# Fitting a minibinder to a UPF0125 protein

How do you grip a surface that mixes greasy side chains with positive charges? Hydrocarbon gains from being covered, while a charge pays dearly for losing its water unless it finds a partner. That is the problem posed by our target, the UPF0125 protein ENS49_17755 from a Betaproteobacteria bacterium.

The target sequence: MKRAPDPHLRATVVYCAHERQWIVDVDLPAGSTLRDAVVASGLPAQAPELDVAALDLGVFNRLRQPEEPVRDGDRIEIYRPLAIDPKEARRIRAEIRRRRKA

Our starting binder, a helical protein of 82 residues: QSALMNFIANQVPPTDAAQYRQTIYNREKAEERIERVKAAGGEGAEERLEMYYELLQELLLLEEAFEKLFMDMYQEYLRRQQ

Backbone model:
């Protein structure tokens, strides 16, 4: 117990699939990559459409490379390929309008 | 707009923030596909463009809807900080 630095990072991995949403907190060794965070989340096993070798990821409004390092407190967002249609976009917008009236 | 973006990252429900960013990602991909279809042309191009323009229009409206929702949340957050 001689090391004082925190050798681990905490991050949150978020994935909004078609009808399911995941928010998974992960604890990672310092030096871990964004891809490592996605693997640690267990989401690839639950969402087989995700290809760990070809992820599109974002952190704080910026598209990031999966090889980039995780920083403590990162919220890592997994983007899925373009799959939404106009009807689904309209439904989500209507729900937002209802939430704003509440 | 650093303060609003920081608010979205830290105070907005994570799934709302992620859906907003997914919407932006989808808009950008639709724009790219539109450009590729226009450049390639060919049989069925007009029908595909019509489909992508409809999607693009709805994504822009959804993007705006999220921004309004987040502004409402941000203003409420500021009021509670007083």

Every structure and outcome here comes from computer models of the interface, with nothing measured. Each trial mutates the best design so far, which I'll call the parent.

## L55I + F66M

We begin in the binder's third helix. Leu55 rests on the target's Leu82, Ile84, Asp85 and Pro86, and Phe66 on its Ile92 and Ile96. So, this variant versus the parent: it is predicted to bind more weakly. Ile55 keeps only Pro86, and Met66 only Ile96. Both remain hydrophobic, but their shapes seem to cover less surface.

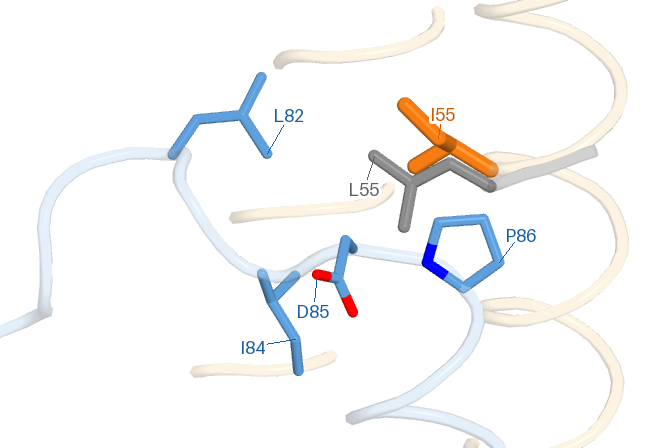
L55I by target Leu82, Ile84, Asp85 and Pro86, with the old side chain gray, the new one orange and the target's residues blue. Throughout, dashed lines are the polar contacts of just the one model drawn; the description keeps to bonds found in a majority of the models.

## L62R + K68W

The binder's Leu62 sits against target Ala89, Ile92 and Arg93, and its Lys68 against Arg100. Honestly, the mutant looks like a step backward in the model. Trp68 still touches Arg100, while Arg62 keeps Ile92 and approaches the target's Arg80. Putting a charge on a greasy patch, near a like charge, is the probable cost.

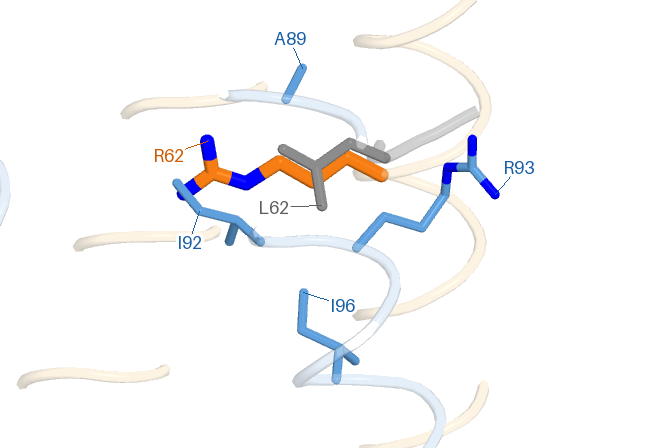
L62R with target Ala89, Ile92, Arg93 and Ile96.

## P14W

Pro14, in the binder's second helix, touches Ile23 and Arg75 on the target's strands. Introduced into this binder, tryptophan is predicted to improve binding. The ring spreads over target Val14, Cys16 and Gln21, plausibly covering surface that proline cannot reach. This becomes the parent.

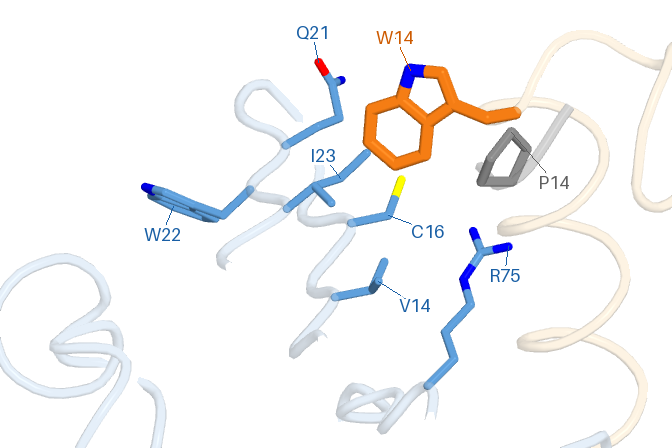
P14W among target Val14, Cys16, Gln21, Trp22, Ile23 and Arg75.

## L61F + L69E

The binder's Leu61 leans on target Arg93, and its Leu69 on Ile96 and Arg100. The variant is expected to associate less readily than the parent. Phe61 stays on Arg93; Glu69 keeps Ile96 and trades Arg100 for a salt bridge with Arg99. That bridge may not repay the lost leucine packing, though the phenylalanine could also be responsible.

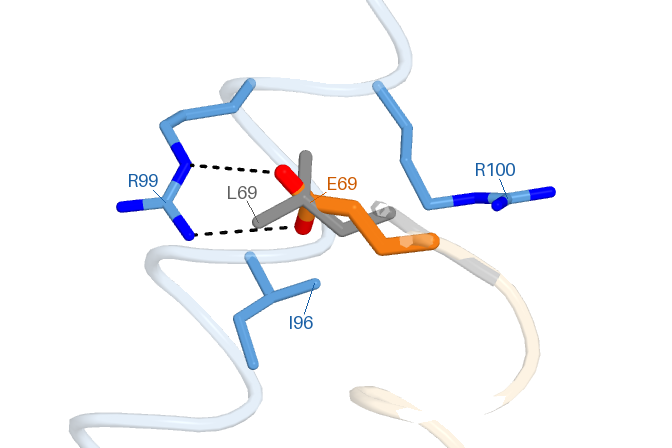
L69E beside target Ile96, Arg99 and Arg100.

## Q22I

The binder's Gln22 lies against target Arg80 and hydrogen-bonds to its backbone. Set against the parent, the isoleucine variant is predicted to bind far more weakly. Ile22 touches the target's Tyr79 instead, and its side chain cannot hydrogen-bond. I infer that glutamine's slim shape and polar tip both suit this loop.

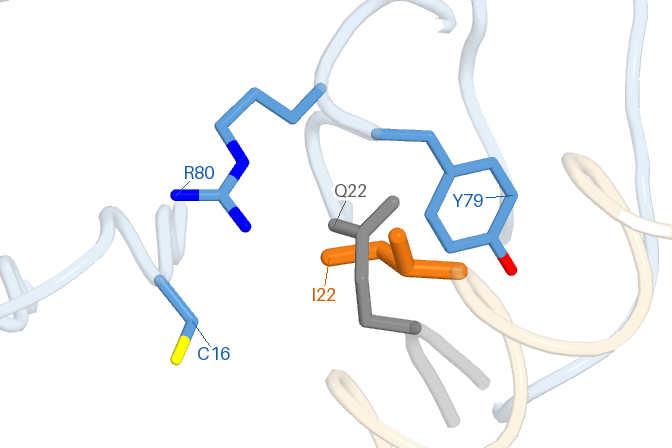
Q22I with target Cys16, Tyr79 and Arg80.

## A18V + K68E

Ala18 of the binder touches target Cys16, and Lys68 lies along target Arg100. This mutant looks like a computed improvement. Val18 reaches the target's Glu77 and Tyr79, while Glu68 forms a salt bridge with Arg100, although the binder's Arg21 loses its bridge to Glu77. Fuller packing and the charge reversal could each help, and we carry both forward.

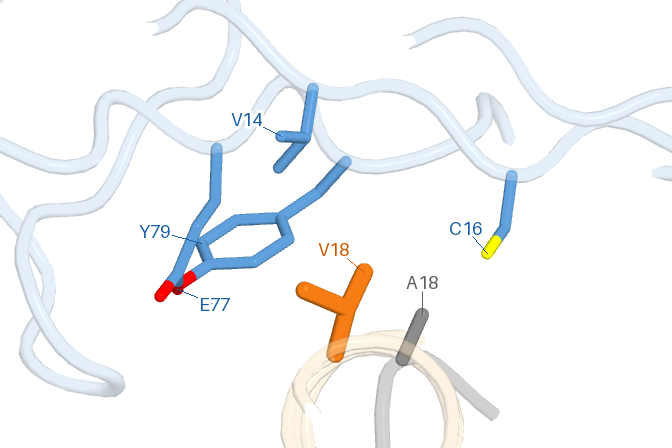
A18V among target Val14, Cys16, Glu77 and Tyr79.

## R21V + L61M

The binder's Arg21 lies across target Asn61, Leu63 and Tyr79, hydrogen-bonding to the Asn61 backbone, and its Leu61 touches Arg93. Together, these mutations are predicted to impair binding. Val21 and Met61 keep the same neighbors, but the hydrogen bond disappears. Losing that bond and arginine's reach may explain it, though the pair is not separated.

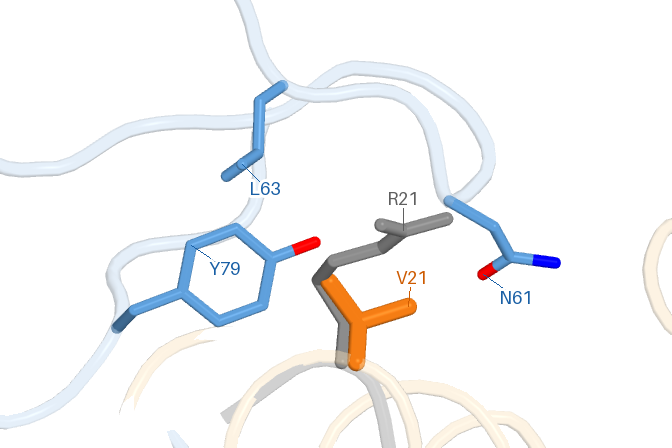
R21V facing target Asn61, Leu63 and Tyr79.

## N26D

Asn26 of the binder rests on target Leu82. In the model, the aspartate variant associates about as readily as the parent. Asp26 shifts to the target's Ala83 and makes no salt bridge, so its charge seems to buy little. We keep the parent.

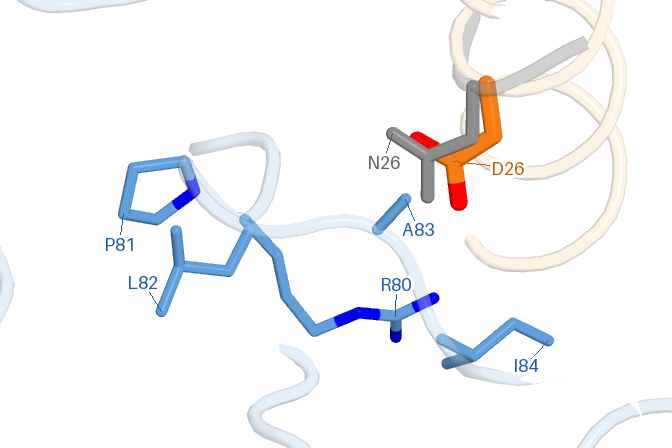
N26D beside the target loop from Arg80 to Ile84.

## N10H + N26D

The binder's Asn10, in its first helix, only grazes target Phe60, and Asn26 again starts on Leu82. So, this pair versus the parent: tighter predicted binding. His10 settles against Phe60, Asp26 moves to Ala83, and the binder's Gln19 gains a hydrogen bond to target Arg80. Since N26D alone made little difference, histidine's ring contact is the likelier cause. Both mutations go forward.

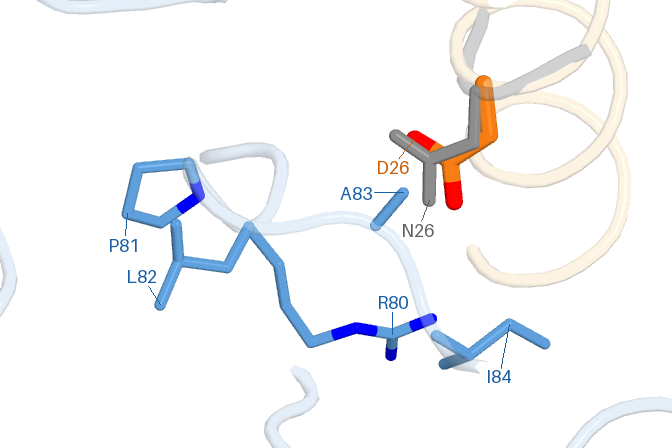
N26D with target Arg80, Pro81, Leu82, Ala83 and Ile84.

## A17Q + E58Y

The binder's Ala17 hardly reaches target Asn61 and Arg75; its Glu58 touches Pro86 and forms a salt bridge with Arg90. Frankly, the prediction looks like a big step backward. Gln17 hydrogen-bonds to Asn61 and Arg75, yet the binder's Ala9 and His10 lose hold of target Phe60. Tyr58 keeps the packing without the bridge. A displaced first helix or the missing charge could outweigh the new bonds.

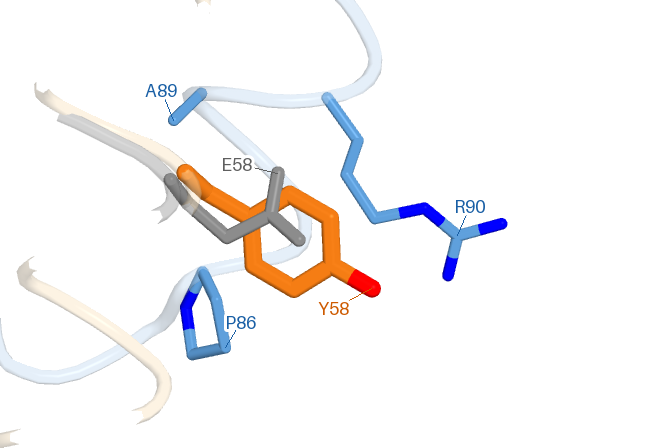
E58Y with target Pro86, Ala89 and Arg90.

## D16H + L62A

Asp16 of the binder forms a salt bridge with target Arg99, and Leu62 covers Ala89, Ile92 and Arg93. In this binder, the two substitutions are expected to impair binding severely. His16 touches Arg99 without a bridge, and Ala62 retains only Arg93. We probably pay both for a lost charge pair and for uncovered hydrophobic surface.

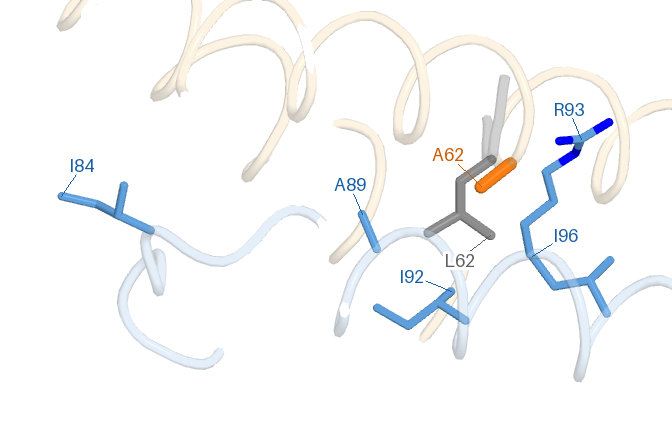
L62A with target Ile84, Ala89, Ile92, Arg93 and Ile96.

## R21K + Q22G

These binder neighbors span the target's loops, Arg21 on Asn61, Leu63 and Tyr79, and Gln22 on Tyr79 and Arg80. The variant is predicted to associate far less readily than the parent. The model cannot place it reliably, so there are no new contacts to interpret. On general grounds, glycine removes the side-chain hydrogen bond and may loosen the helix.

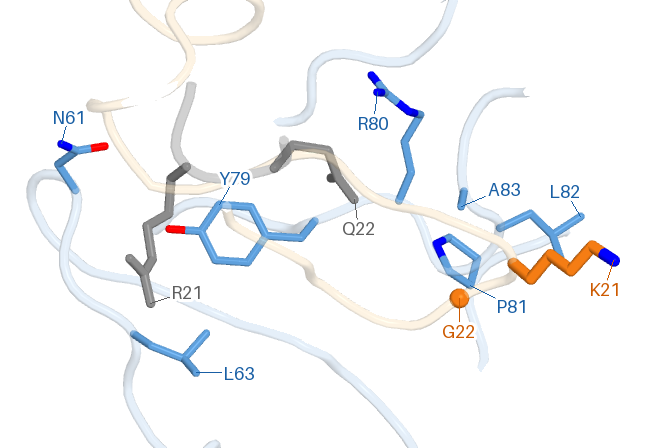
R21K + Q22G laid onto the parent's pose, near target Asn61, Leu63, Tyr79 and Arg80.

## I8A

The binder's Ile8 just brushes target Asn61. Compare alanine with the parent, and predicted binding is about the same. Ala8 has no lasting contact with the target, suggesting that this position contributes little directly. The parent stays.

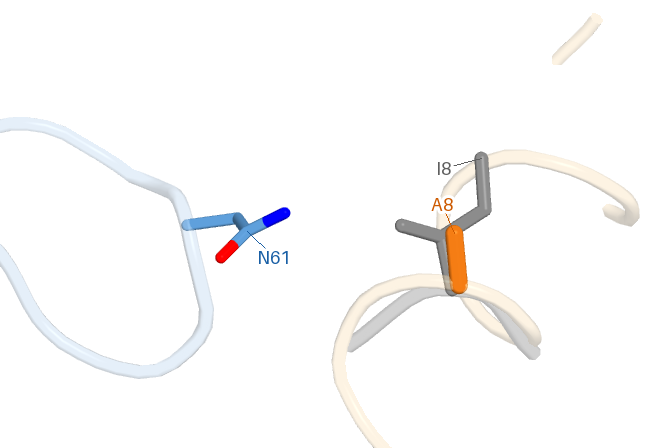
I8A near target Asn61.

## L55W + D72E

The binder's Leu55 now rests on target Asp85 and Pro86, and its Asp72 pairs with Arg100. Honestly, the modelled result looks like a wash. Trp55 adds Ala83 and a hydrogen bond to the Ile84 backbone, while Glu72 preserves the salt bridge. The extra contacts bring no clear gain, perhaps because the binder's Glu54 and Glu68 lose some packing. We leave both mutations behind.

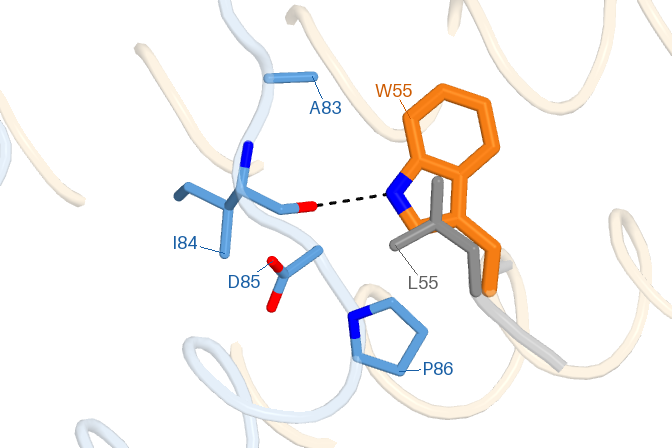
L55W against target Ala83, Ile84, Asp85 and Pro86.

## A9Y + H10L

Ala9 and His10 of the binder both touch target Phe60, and the Ala9 backbone hydrogen-bonds to Arg75. These mutations are predicted to weaken binding. Tyr9 keeps those contacts and adds target Asn61, but Leu10 makes no persistent contact. That fits a useful role for the histidine ring, though tyrosine's bulk may also matter.

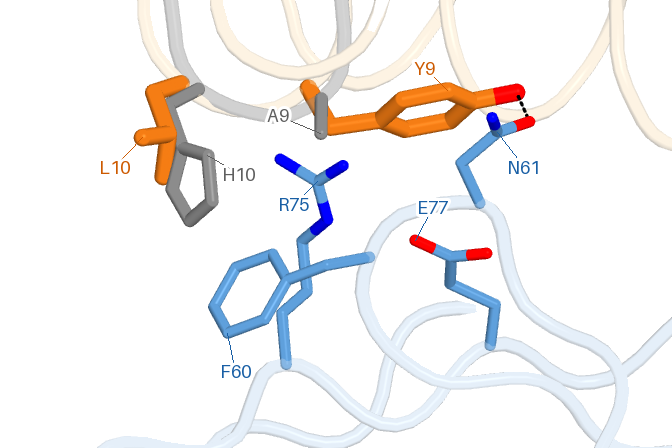
A9Y + H10L with target Phe60, Asn61, Arg75 and Glu77.

## T15L + Q22W

The binder's Thr15 touches target Gln21, while its Gln22 meets Tyr79 and bonds to the Arg80 backbone. We get a variant expected to associate much less readily than the parent. Leu15 moves to target Cys16; Trp22 keeps the backbone bond and adds Ile84. Elsewhere, binder Gln19 loses its bond to Arg80, and binder Leu59 leaves Ile84. Crowding is possible, but the contacts hardly explain so large a drop.

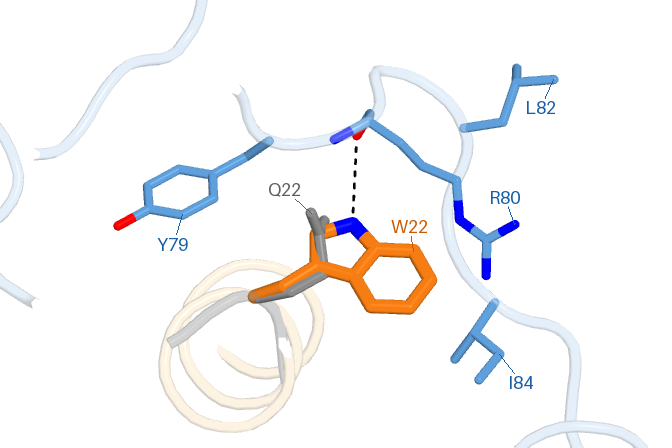
Q22W with target Tyr79, Arg80, Leu82 and Ile84.

## W14P + D26N

Here we restore two starting residues. The binder's Trp14 covers target Val14, Tyr15, Cys16, Gln21, Ile23 and Arg75, and its Asp26 touches Ala83. So, the variant versus the parent: about equal in predicted binding. Pro14 only skims the strands, and Asn26 returns to Leu82. Binder Thr15 and Val18 pick up strand contacts and may compensate, so tryptophan's earlier advantage seems to depend on its surroundings. The parent is unchanged.

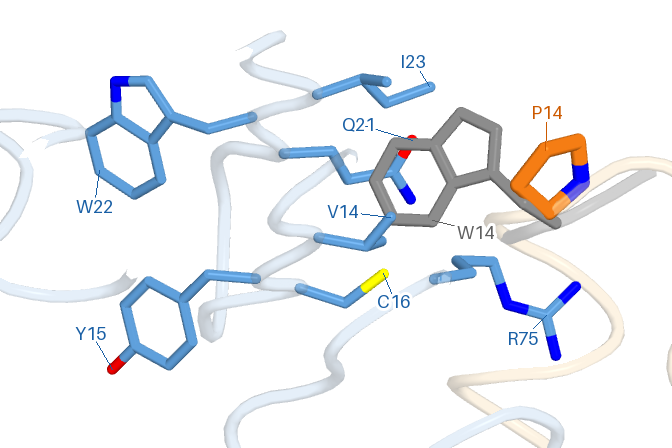
W14P over target Val14, Tyr15, Cys16, Gln21, Ile23 and Arg75.

## T15W + L62Y

Again, binder Thr15 starts on target Gln21, and binder Leu62 on Ala89, Ile92 and Arg93. This mutant looks like a major setback in the model. Trp15 makes only glancing contact, while Tyr62 shifts to target Ile92 and Ile96, and the binder's Phe66 loses Ile92. The larger ring may disrupt a snug fit, though Trp15 could share the blame.

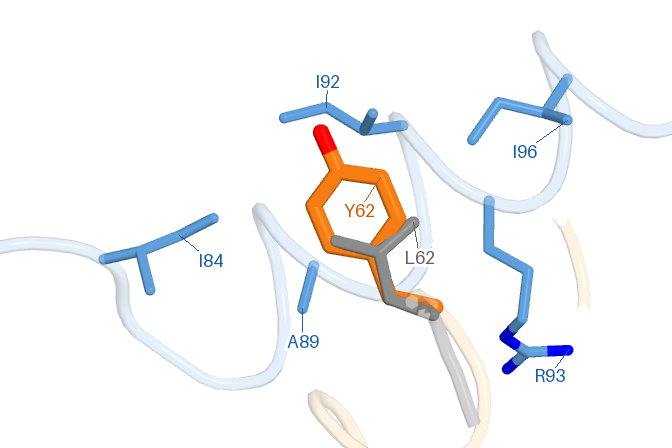
L62Y with target Ile84, Ala89, Ile92, Arg93 and Ile96.

## I8E + L61E

The binder's Ile8 grazes target Asn61, and its Leu61 lies along Arg93. Introducing both glutamates is predicted to impair binding. Glu8 finds no stable partner, while Glu61 forms a salt bridge with Arg93. An exposed bridge may be worth less than leucine's packing, though Glu8 could also carry a cost.

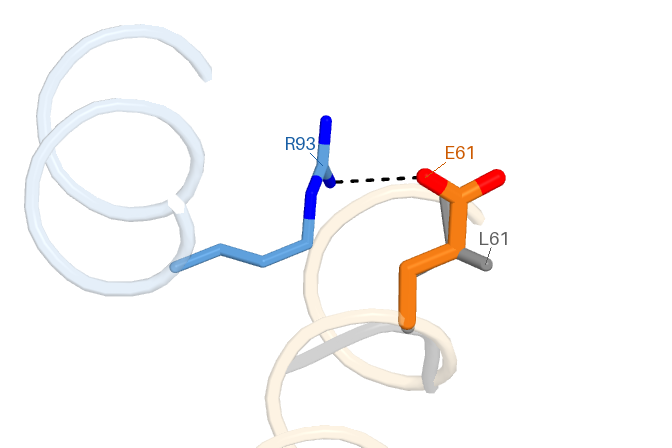
L61E beside target Arg93.

## What this target wants

The best design overall comes from trial 9 and carries N10H + P14W + A18V + N26D + K68E. It is predicted to bind far better than the start, with a confidently modelled interface.

Its sequence: QSALMNFIAHQVPWTDAVQYRQTIYDREKAEERIERVKAAGGEGAEERLEMYYELLQELLLLEEAFEELFMDMYQEYLRRQQ

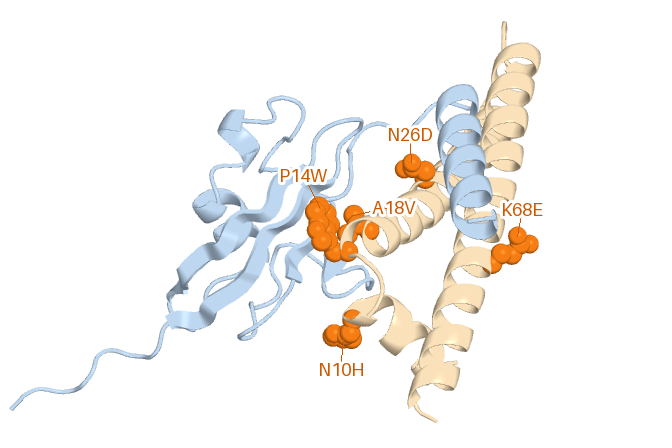
The final complex, with the target pale blue, the binder pale orange and side chains that differ from the start as orange spheres.

Along the target's helix, the predictions favor hydrophobic packing bordered by acids. The binder's Leu62, Phe66 and Leu69 cover target Ala89, Ile92 and Ile96, with Leu61 along Arg93 and Leu55 on Pro86. Binder Glu58 pairs with target Arg90, Asp16 with Arg99, and Glu68 and Asp72 with Arg100.

On the strands and loops, they favor the binder's Gln22 bonded to the target's Arg80 backbone, its long Arg21 across Asn61, Leu63 and Tyr79, and its His10 ring on Phe60. Binder Val18 and Trp14 cover the strands, although the tryptophan appears replaceable in the final setting. Binder positions 8 and 26 tolerate modest changes.

The models argue against replacing binder Gln22, making Leu62 charged, tiny or aromatic, enlarging Thr15, or trading packed leucines for salt bridges. Apart from Q22I, those warnings come from paired mutations, so treat them as leanings. What the predictions favor is a close hydrophobic fit that preserves the polar contacts around it, with acids at the rim to meet the target's arginines.